# Variants of an antibody Fv against an Enterocloster HPr domain-containing protein

Target, an HPr domain-containing protein from Enterocloster (possibly a single domain of it): MIKSAFSASDNQTLYRNQMKLLIQTGCKYSCRVTVDLAGRRFNAKSMMHIGDIKAGDRFELLFDGEDEIRALEEYSRVLETD

Starting Fv, numbered sequentially along the heavy (H:) and light (L:) chains: VH: QVQLQESGPGLVKPSETLSLTCTVSGFSKSNYRWHWVRQAPGKGLEWLGVIKRSGKTEYNTPFTSRLTISVDTSKNQFSLKLSSVTAADTAVYYCARQFPLTFDHWGQGTLVTVSS VL: EIVLTQSPDFQSVTPKEKVTITCRASQSVGDRFHWYQQKPDQSPKLLIKHAYALVSGIPSRFSGSGSGTDFTLTINSLEAEDAATYYCQQDDEYPFTFGQGTKLEIK

In silico complex, binder last:
């Protein structure tokens, strides 16, 4: 299992695109991708709780599976890391 | 292929400003981070700072008052300026790319000697 | 600032033997931890990323393990070209830091 920190943009247009990319990117990989938002954990591949991430929030992604490094690196290409 | 090359004067006088440029071939608009790292002769690696795609910088604590990192996207270059140098700033200076998360490419390094 | 302490500082090793280098972080860095090789008059070269992931083109005799604070680089069956200085590095938080280095020589 591997994790890294990310941030959602303060810009509403970029933020909305980032939330779409968060789900779409996870669906390319077989590993489990979990959002950790201030201690709350939920599935990054599901729209159920993505709305809990607000513009300007910091969160972590946790990756667990055979392709976890590739997933982490793709998320780091498409989202803002910190 | 991405290639990085440091350039600048190899000799700088004490109290003056050390100025280096890193030229990047194969530059792209991806989410790269551009770093400077140095190595004093016979010593280990020391991280100096980074400039991000956004233009934001982070500097190692001893250098916050003396170090400036900047980027010129029209020339595919980023630069280091270190003011008020002393003999302790004598080192090989490397530029490095962080992509996506690790230093995947390094320049060859350039020796800068601080001497009268 | 996160201090990385490598052990040993220096090791002289017979070819074909197993080499182990350790690195301890002063606080947890999770898996935000990497290993580099540097040969004389060369820039550093990334070997292992994210504690355990072998970089493409690096021989399989290199491996990394550990997480949090205690990390190990292993060279199974040392080759002559592996004579170099090895550095650990963390990028969990700024400032990024390196270990002091471990120099390997061939007997």
């Amino acid at each position: 299992m591997i994790k890294s920190a990310f941030s959602a943009s303060d810009n509403q247009t970029l933020y909305r695109n980032q939330m779409k990319l968060l789900i779409q990117t996870g669906c390319k990989y077989s590993c489990r991708v979990t959002v950790d938002l201030a201690g709350r954990r939920f599935n990054a591949k599901s729209m159920m709780h993505i709305g809990d991430i607000k513009a300007g929030d910091r969160f972590e992604l946790l990756f667990d599976g055979e392709d976890e490094i590739r997933a982490l690196e793709e998320y780091s290409r498409v989202l803002e890391t910190d | 292929q991405v290639q990085l090359q440091e350039s600048g004067p190899g000799l700088v006088k004490p109290s003056e400003t050390l100025s280096l440029t890193c030229t990047v071939s194969g530059f792209s608009k991806s989410n790269y981070r551009w770093h400077w790292v140095r190595q004093a002769p016979g010593k280990g690696l020391e991280w100096l700072g980074v400039i991000k795609r956004s233009g934001k910088t982070e500097y190692n604590t001893p250098f916050t008052s003396r170090l400036t990192i900047s980027v010129d996207t029209s020339k595919n270059q980023f630069s280091l300026k270190l003011s008020s140098v002393t003999a302790a700033d004598t080192a090989v200076y490397y530029c490095a790319r962080q992509f996506p998360l690790t230093f995947d490419h390094w320049g060859q390094g350039t020796l800068v000697t601080v001497s009268s | 600032e996160i201090v990385l302490t490598q052990s040993p500082d220096f090791q002289s090793v017979t070819p074909k033997e197993k080499v182990t280098i350790t690195c301890r972080a002063s606080q947890s860095v999770g898996d935000r931890f990497h290993w580099y090789q540097q040969k004389p008059d060369q820039s550093p070269k990334l070997l292992i990323k994210h504690a355990y992931a072998l970089v493409s083109g690096i021989p399989s005799r290199f491996s990394g393990s550990g997480s949090g604070t205690d990390f190990t680089l292993t060279i199974n069956s040392l080759e002559a070209e592996d004579a170099a200085t090895y550095y650990c590095q963390q990028d969990d938080e700024y400032p990024f830091t390196f270990g002091q280095g471990t120099k390997l020589e061939i007997k």

All structures, and every judgement of whether a change strengthened, weakened or maintained binding, were computed rather than measured.

## Round 1

L:G30T replaced a CDR-L1 glycine that had no lasting contact with the target. The modelled interface improved greatly, and the variant became the parent sequence. L:Thr30 lay against the target's strand residues Lys3, Ser4, Ala5 and Glu60, probably filling space that glycine had left empty. The pose also shifted, giving H:Arg33 a salt bridge to target Glu80 and bringing H:Lys52 and H:Ser54 to target Asp82.

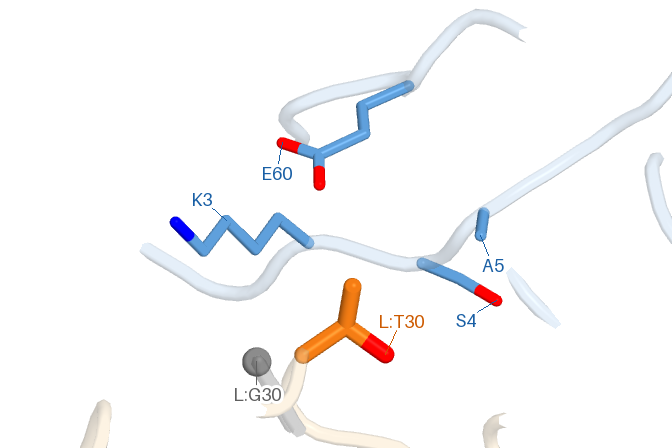
L:G30T, with the old binder laid onto the new pose, showing the old residue in gray, the new in orange and target Lys3, Ser4, Ala5 and Glu60 in blue. Here and below, any dashes link polar atoms that lie close in one sampled model; only those that persist from model to model count as bonds in the text.

## Round 2

H:R53Q + H:L101H + L:V29Q + L:T30Q altered the new threonine, the CDR-H3 leucine resting on target Leu72 and Ser76, and two residues that grazed target Asp82 and Lys3. The variant was predicted to bind worse and was dropped. H:His101 added a hydrogen bond to Ser76, but L:Gln30 only skimmed the strands, and L:Asp31 lost its hydrogen bonds to the Lys3 backbone. A loosened CDR-L1 was a plausible cause.

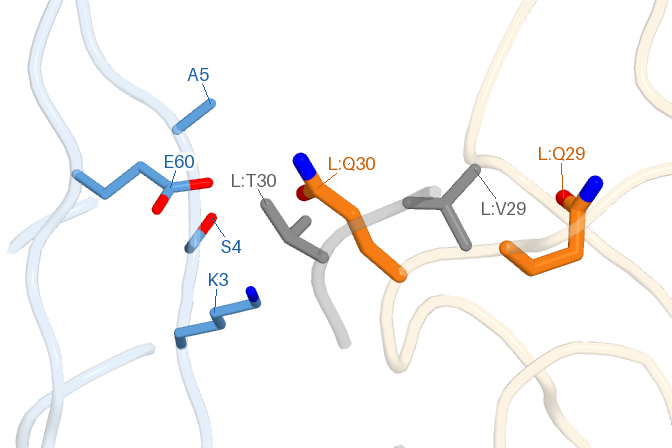
L:T30Q + L:V29Q beside target Lys3, Ser4, Ala5 and Glu60.

## Round 3

Before H:F99N + L:D31S, H:Phe99 in CDR-H3 had brushed target Arg77, while L:Asp31 had contacted Ile2 and hydrogen-bonded to the Lys3 backbone. The pair was predicted to improve binding and was carried forward. L:Ser31 kept those interactions, H:Asn99 made no stable contact, and the H:Arg53 backbone gained a hydrogen bond to Asp82. The contacts did not reveal which change mattered.

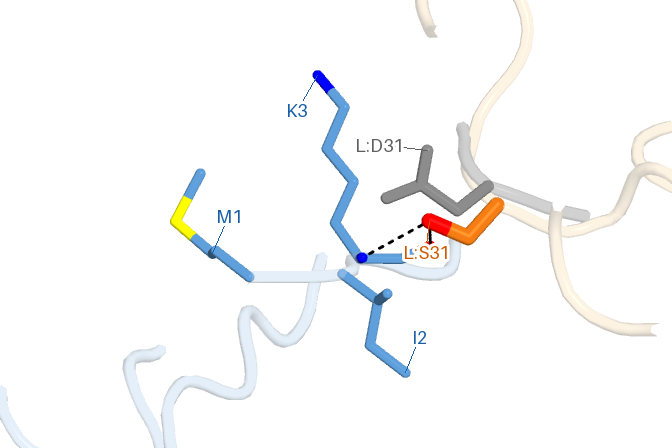
L:D31S with target Met1, Ile2 and Lys3.

## Round 4

H:K52R + H:R53K + H:S54M + L:R32L changed three CDR-H2 residues holding target Asp82 and the CDR-L1 arginine lying against Ser4. The set was predicted to destabilize the complex markedly and was not kept. H:Arg52 formed a salt bridge with Asp82, but its two neighbours lost their hydrogen bonds there, and L:Leu32 hardly reached Ser4 or Leu72. Nonpolar side chains probably suited these polar sites poorly.

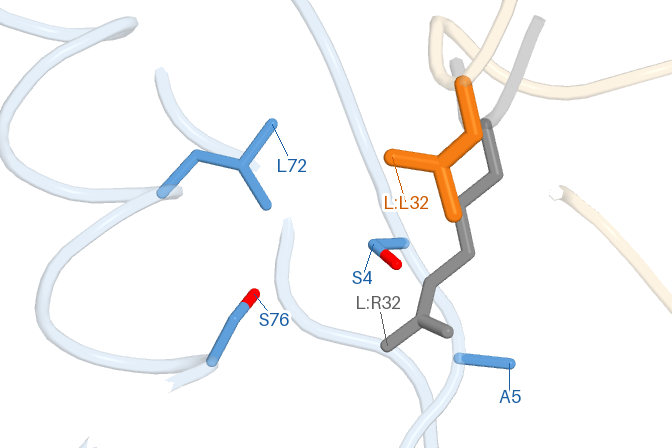
L:R32L near target Ser4, Ala5, Leu72 and Ser76.

## Round 5

Of the residues replaced in H:K29I + H:S30D + H:N99Y + L:A53V, only L:Ala53 in CDR-L2 had consistently touched the target, at Ile69. Predicted binding was essentially unchanged, and the parent sequence stayed. L:Val53 still met Ile69 and H:Tyr99 reached Arg77, while L:His50 let go of Ile69 and Glu73. Gains and losses may have cancelled.

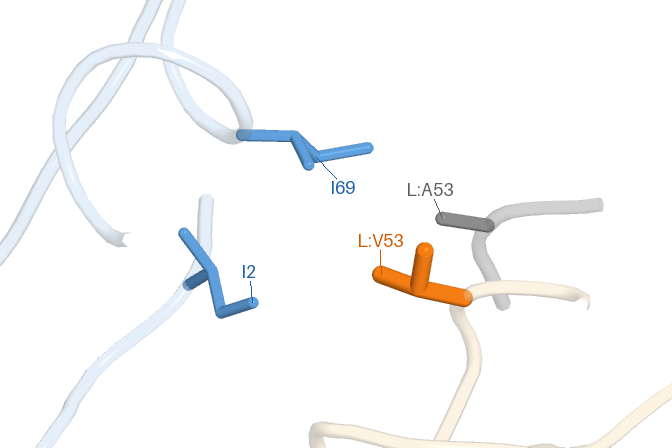
L:A53V next to target Ile2 and Ile69.

## Round 6

H:P100V + L:S31Y + L:R32L + L:Y52F spanned three loops. H:Pro100 had sat on the target helix at Glu73, Ser76 and Arg77, and the CDR-L1 pair along Ile2 to Ser4. L:Tyr52 had covered Ile2 and Ile69 and hydrogen-bonded to Glu68. The combination was expected to hurt severely and was discarded. No reliable binding geometry emerged, so the cause could not be located.

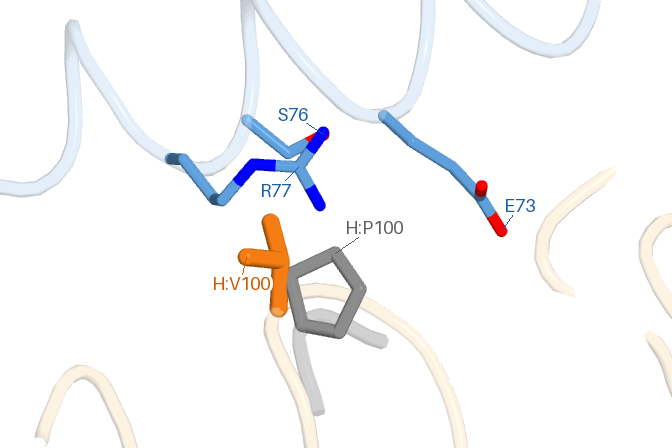
H:P100V, with the variant laid onto the earlier pose, beside target Glu73, Ser76 and Arg77.

## Round 7

L:Y52F alone removed the CDR-L2 hydroxyl that bonded to target Glu68. The change was predicted to impair binding, so tyrosine was retained. L:Phe52 still covered Ile2 and Ile69, while contacts of H:Arg33 with Glu80 and L:His50 with Glu73 lapsed. The likely cost was giving up a hydrogen bond with no extra ring surface in return.

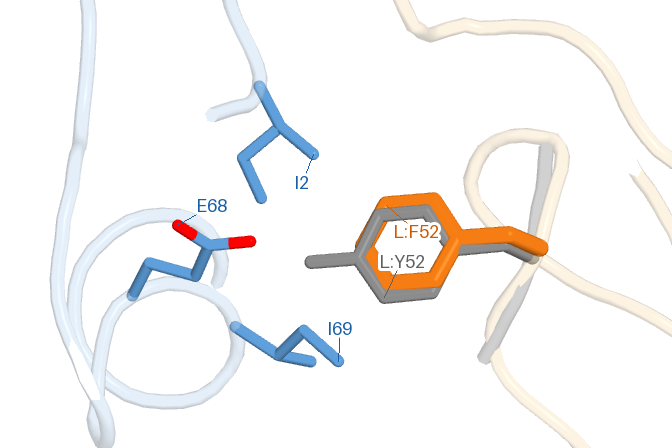
L:Y52F with target Ile2, Glu68 and Ile69.

## Round 8

L:S31E put a longer, acidic side chain where serine had touched target Ile2 and bonded to the Lys3 backbone. The modelled interface deteriorated sharply, and the change was rejected. L:Glu31 kept the same interactions, so local contacts did not explain the result, although contacts elsewhere with Glu73, Glu80 and Asp82 were lost. Since aspartate had been accommodated here, length seemed a likelier problem than charge alone.

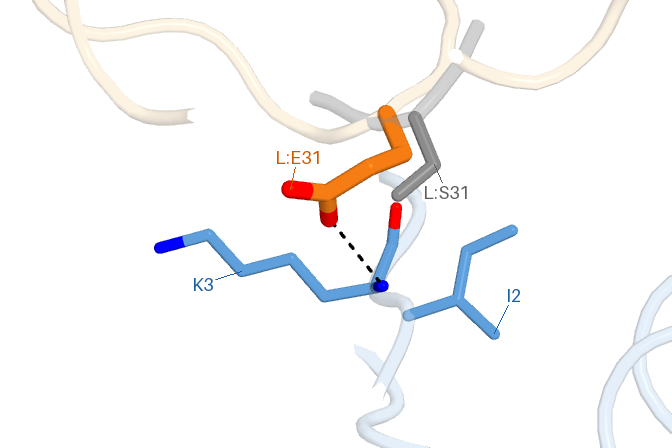
L:S31E beside target Ile2 and Lys3.

## Round 9

H:S54R + L:T30V + L:R32L + L:K49R replaced a serine bonded to target Asp82, two residues along Lys3 and Ser4, and a framework lysine paired with Glu73. The variant was predicted to bind far worse and was set aside. L:Arg49 preserved the salt bridge, and H:Arg54 bonded to the Thr81 backbone. However, L:Val30 met only Lys3, L:Leu32 scarcely reached Ser4, and L:Ser31 lost its backbone pairing with Lys3. A weaker hold on this strand probably contributed.

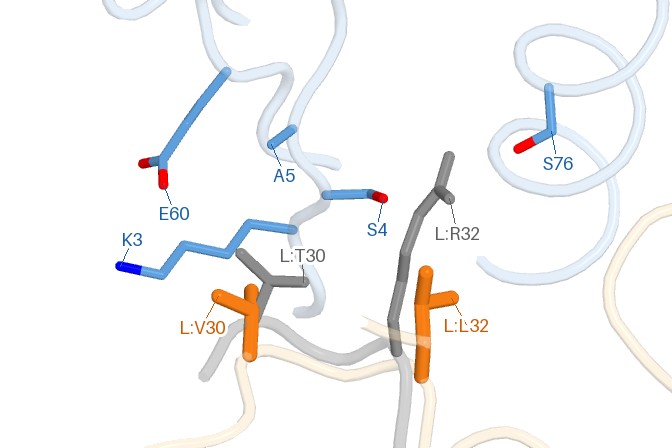
L:T30V + L:R32L with target Lys3, Ser4, Ala5, Glu60 and Ser76.

## Round 10

H:P100L + L:T30D + L:E93D + L:F96W changed the proline on the target helix, the threonine on Lys3 and Ser4, and two CDR-L3 residues without persistent contacts. The set was predicted to destabilize the complex and was not adopted. H:Leu100 lost contact with Ser76. L:Asp30 formed a salt bridge with Lys3 but sat close to Glu60, where repulsion may have offset that gain.

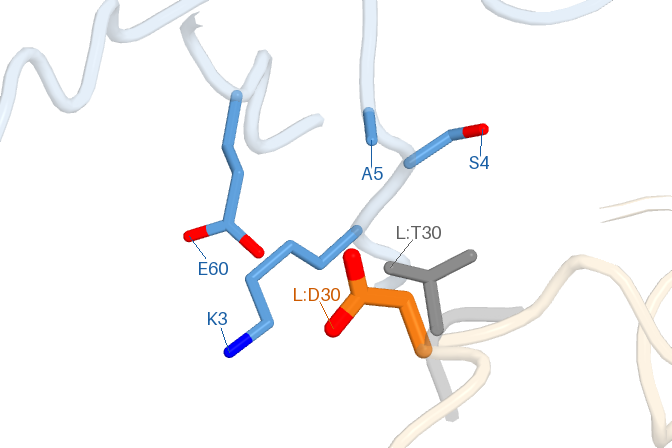
L:T30D near target Lys3, Ser4, Ala5 and Glu60.

## Round 11

L:R32G + L:Y52V removed the side chain on target Ser4 and the ring on Ile2, Glu68 and Ile69. These changes were predicted to impair binding substantially, leaving the parent sequence in place. Neither new residue maintained a contact, and L:Thr30 came away from Lys3 and Ser4. Both replacements were probably too small to reach the target.

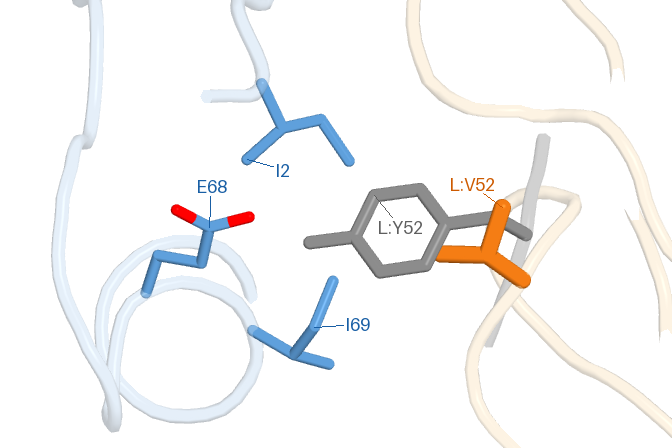
L:Y52V with target Ile2, Glu68 and Ile69.

## Round 12

H:K29V + H:R53K + L:S31D + L:Y52W altered a CDR-H1 lysine with no regular contact, the arginine whose backbone bonded to target Asp82, the serine on Ile2 and Lys3, and the tyrosine on Ile2, Glu68 and Ile69. The combination was predicted to stabilize the complex and became the parent sequence. L:Trp52 covered both isoleucines without bonding to Glu68, L:Asp31 kept the backbone pairing, and H:Lys53 met Glu80. H:Lys56 also gained a salt bridge to Asp82, and L:Thr30 a hydrogen bond to the Ala5 backbone. The larger ring may have compensated for the missing hydroxyl, but no change was tested separately.

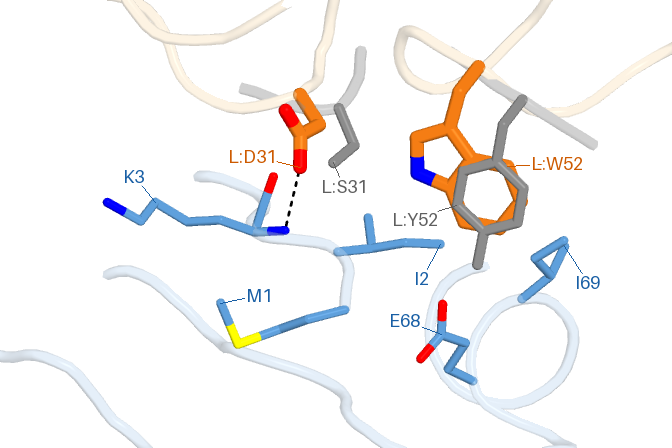
L:Y52W + L:S31D beside target Met1, Ile2, Lys3, Glu68 and Ile69.

## Round 13

H:K52G + H:K53D + H:L101S + L:R32W replaced two lysines on target Asp82 and Glu80, the leucine on Ser76, and the arginine on Ser4 and Ala5. Predicted to bind much worse, the variant was dropped. It could not be placed on the target with confidence, so lost charge complementarity in CDR-H2 remained only one possible explanation.

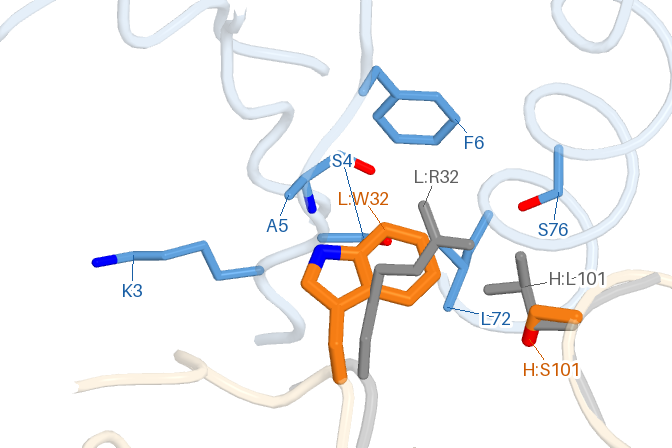
L:R32W + H:L101S, with the variant laid onto the earlier pose, near target Lys3 to Phe6, Leu72 and Ser76.

## Round 14

H:R33S + H:S54D + H:P100G + L:D92S changed the salt-bridge partners of target Glu80 (H:Arg33) and Arg58 (L:Asp92), the serine on Asp82, and the proline on Glu73 and Ser76. The set was expected to hurt greatly and was not retained. Its modelled pose was too uncertain to assign contacts. Removing two ion pairs and introducing an acid near Asp82 could both have contributed.

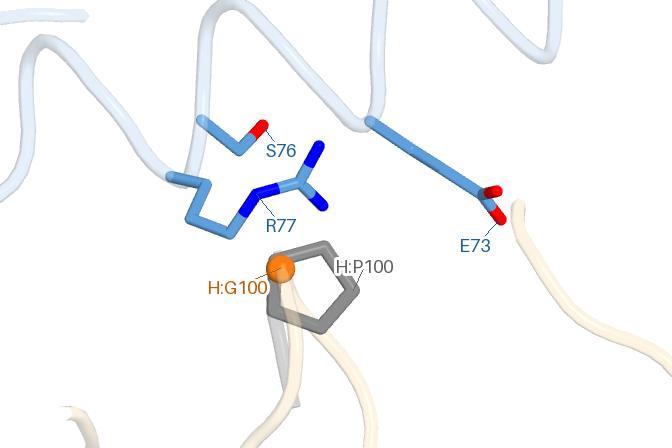
H:P100G with target Glu73, Ser76 and Arg77.

## Round 15

L:D31N + L:D92V neutralized two aspartates, one on target Ile2 and Lys3 and the other, in CDR-L3, paired with Arg58. The modelled interface deteriorated considerably, and both aspartates were kept. L:Asn31 preserved the contacts at its position, whereas L:Val92 lost Arg58 and merely grazed Ala5. The salt bridge from H:Lys56 to Asp82 also disappeared. The lost ion pairs were a likely cause, though neither change was isolated.

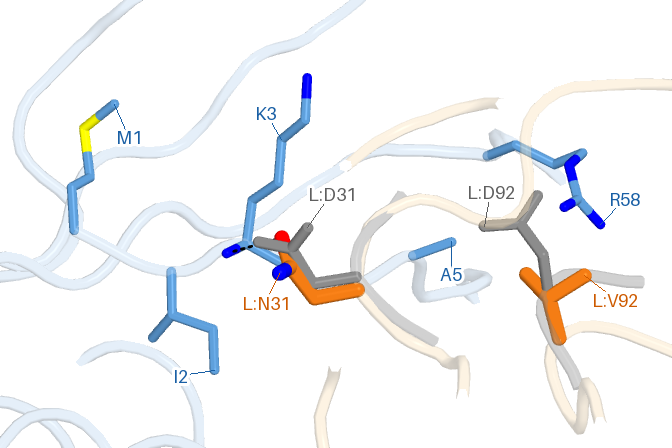
L:D31N + L:D92V near target Met1, Ile2, Lys3, Ala5 and Arg58.

## Round 16

H:K53R + H:P100L + L:T30D + L:D31S replaced the lysine on target Glu80, the proline on Glu73 and Ser76, and two CDR-L1 residues bonded to the backbone of Ala5 and Lys3. The changes were predicted to impair binding severely and were rejected. H:Arg53 gained hydrogen bonds to Glu80 and Asp82, but H:Leu100 lost Ser76 and L:Ser31 retained only Ile2. L:Asp30 again paired with Lys3 close to Glu60. As in round 10, repulsion and a poorer fit on the helix were both plausible.

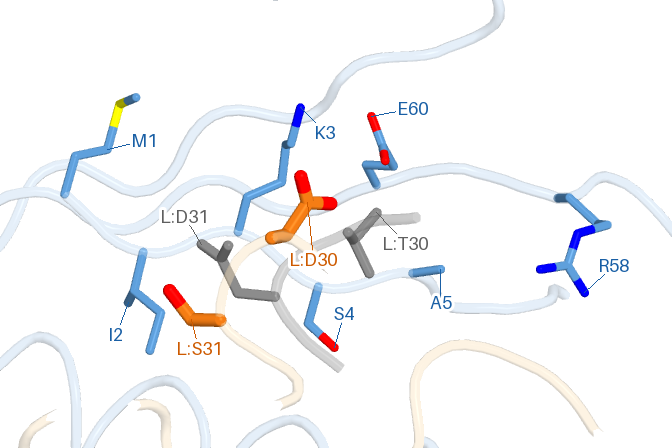
L:T30D + L:D31S with target Met1 to Ala5, Arg58 and Glu60.

## Final design and what the predictions favored

The round 12 variant was the best overall and was predicted to bind far better than the start, from which it differed by H:K29V + H:R53K + H:F99N + L:G30T + L:Y52W.

Final sequence: VH: QVQLQESGPGLVKPSETLSLTCTVSGFSVSNYRWHWVRQAPGKGLEWLGVIKKSGKTEYNTPFTSRLTISVDTSKNQFSLKLSSVTAADTAVYYCARQNPLTFDHWGQGTLVTVSS VL: EIVLTQSPDFQSVTPKEKVTITCRASQSVTDRFHWYQQKPDQSPKLLIKHAWALVSGIPSRFSGSGSGTDFTLTINSLEAEDAATYYCQQDDEYPFTFGQGTKLEIK

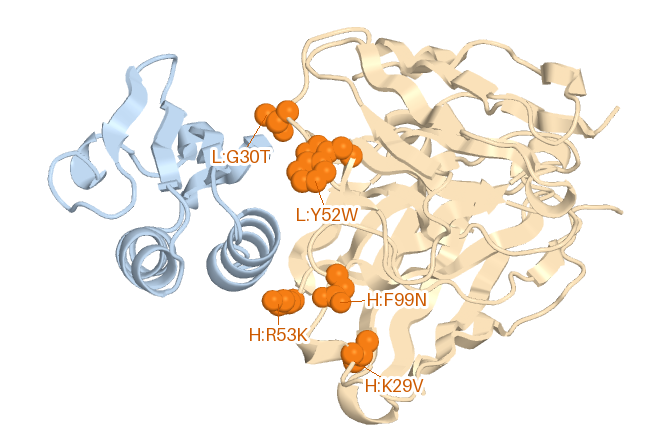
The whole final complex, with the target in pale blue, the binder in pale orange and side chains that differ from the start as orange spheres.

Along the target's Ile2 to Ala5 strand, the predictions favored a close-fitting, polar CDR-L1. L:Thr30 was the only gain traced to a single change, and it was best accompanied by a short aspartate or serine at L:31 and arginine at L:32. The hydrophobic patch at Ile2 and Ile69 favored a large aromatic residue at L:52, either tryptophan or a tyrosine able to bond to Glu68.

Elsewhere, the preferred models matched charges: H:Arg33 and the CDR-H2 lysines faced Glu80 and Asp82, L:Lys49 faced Glu73, and L:Asp92 faced Arg58. H:Pro100 and H:Leu101 supplied nonpolar packing against the helix.

The predictions argued most directly against glutamate at L:31 and phenylalanine at L:52. With less certainty, because the changes came in groups, they also disfavored an acid at L:30 near Glu60, a small residue at L:52, and replacement of L:Arg32, L:Asp92, H:Ser54 or H:Pro100.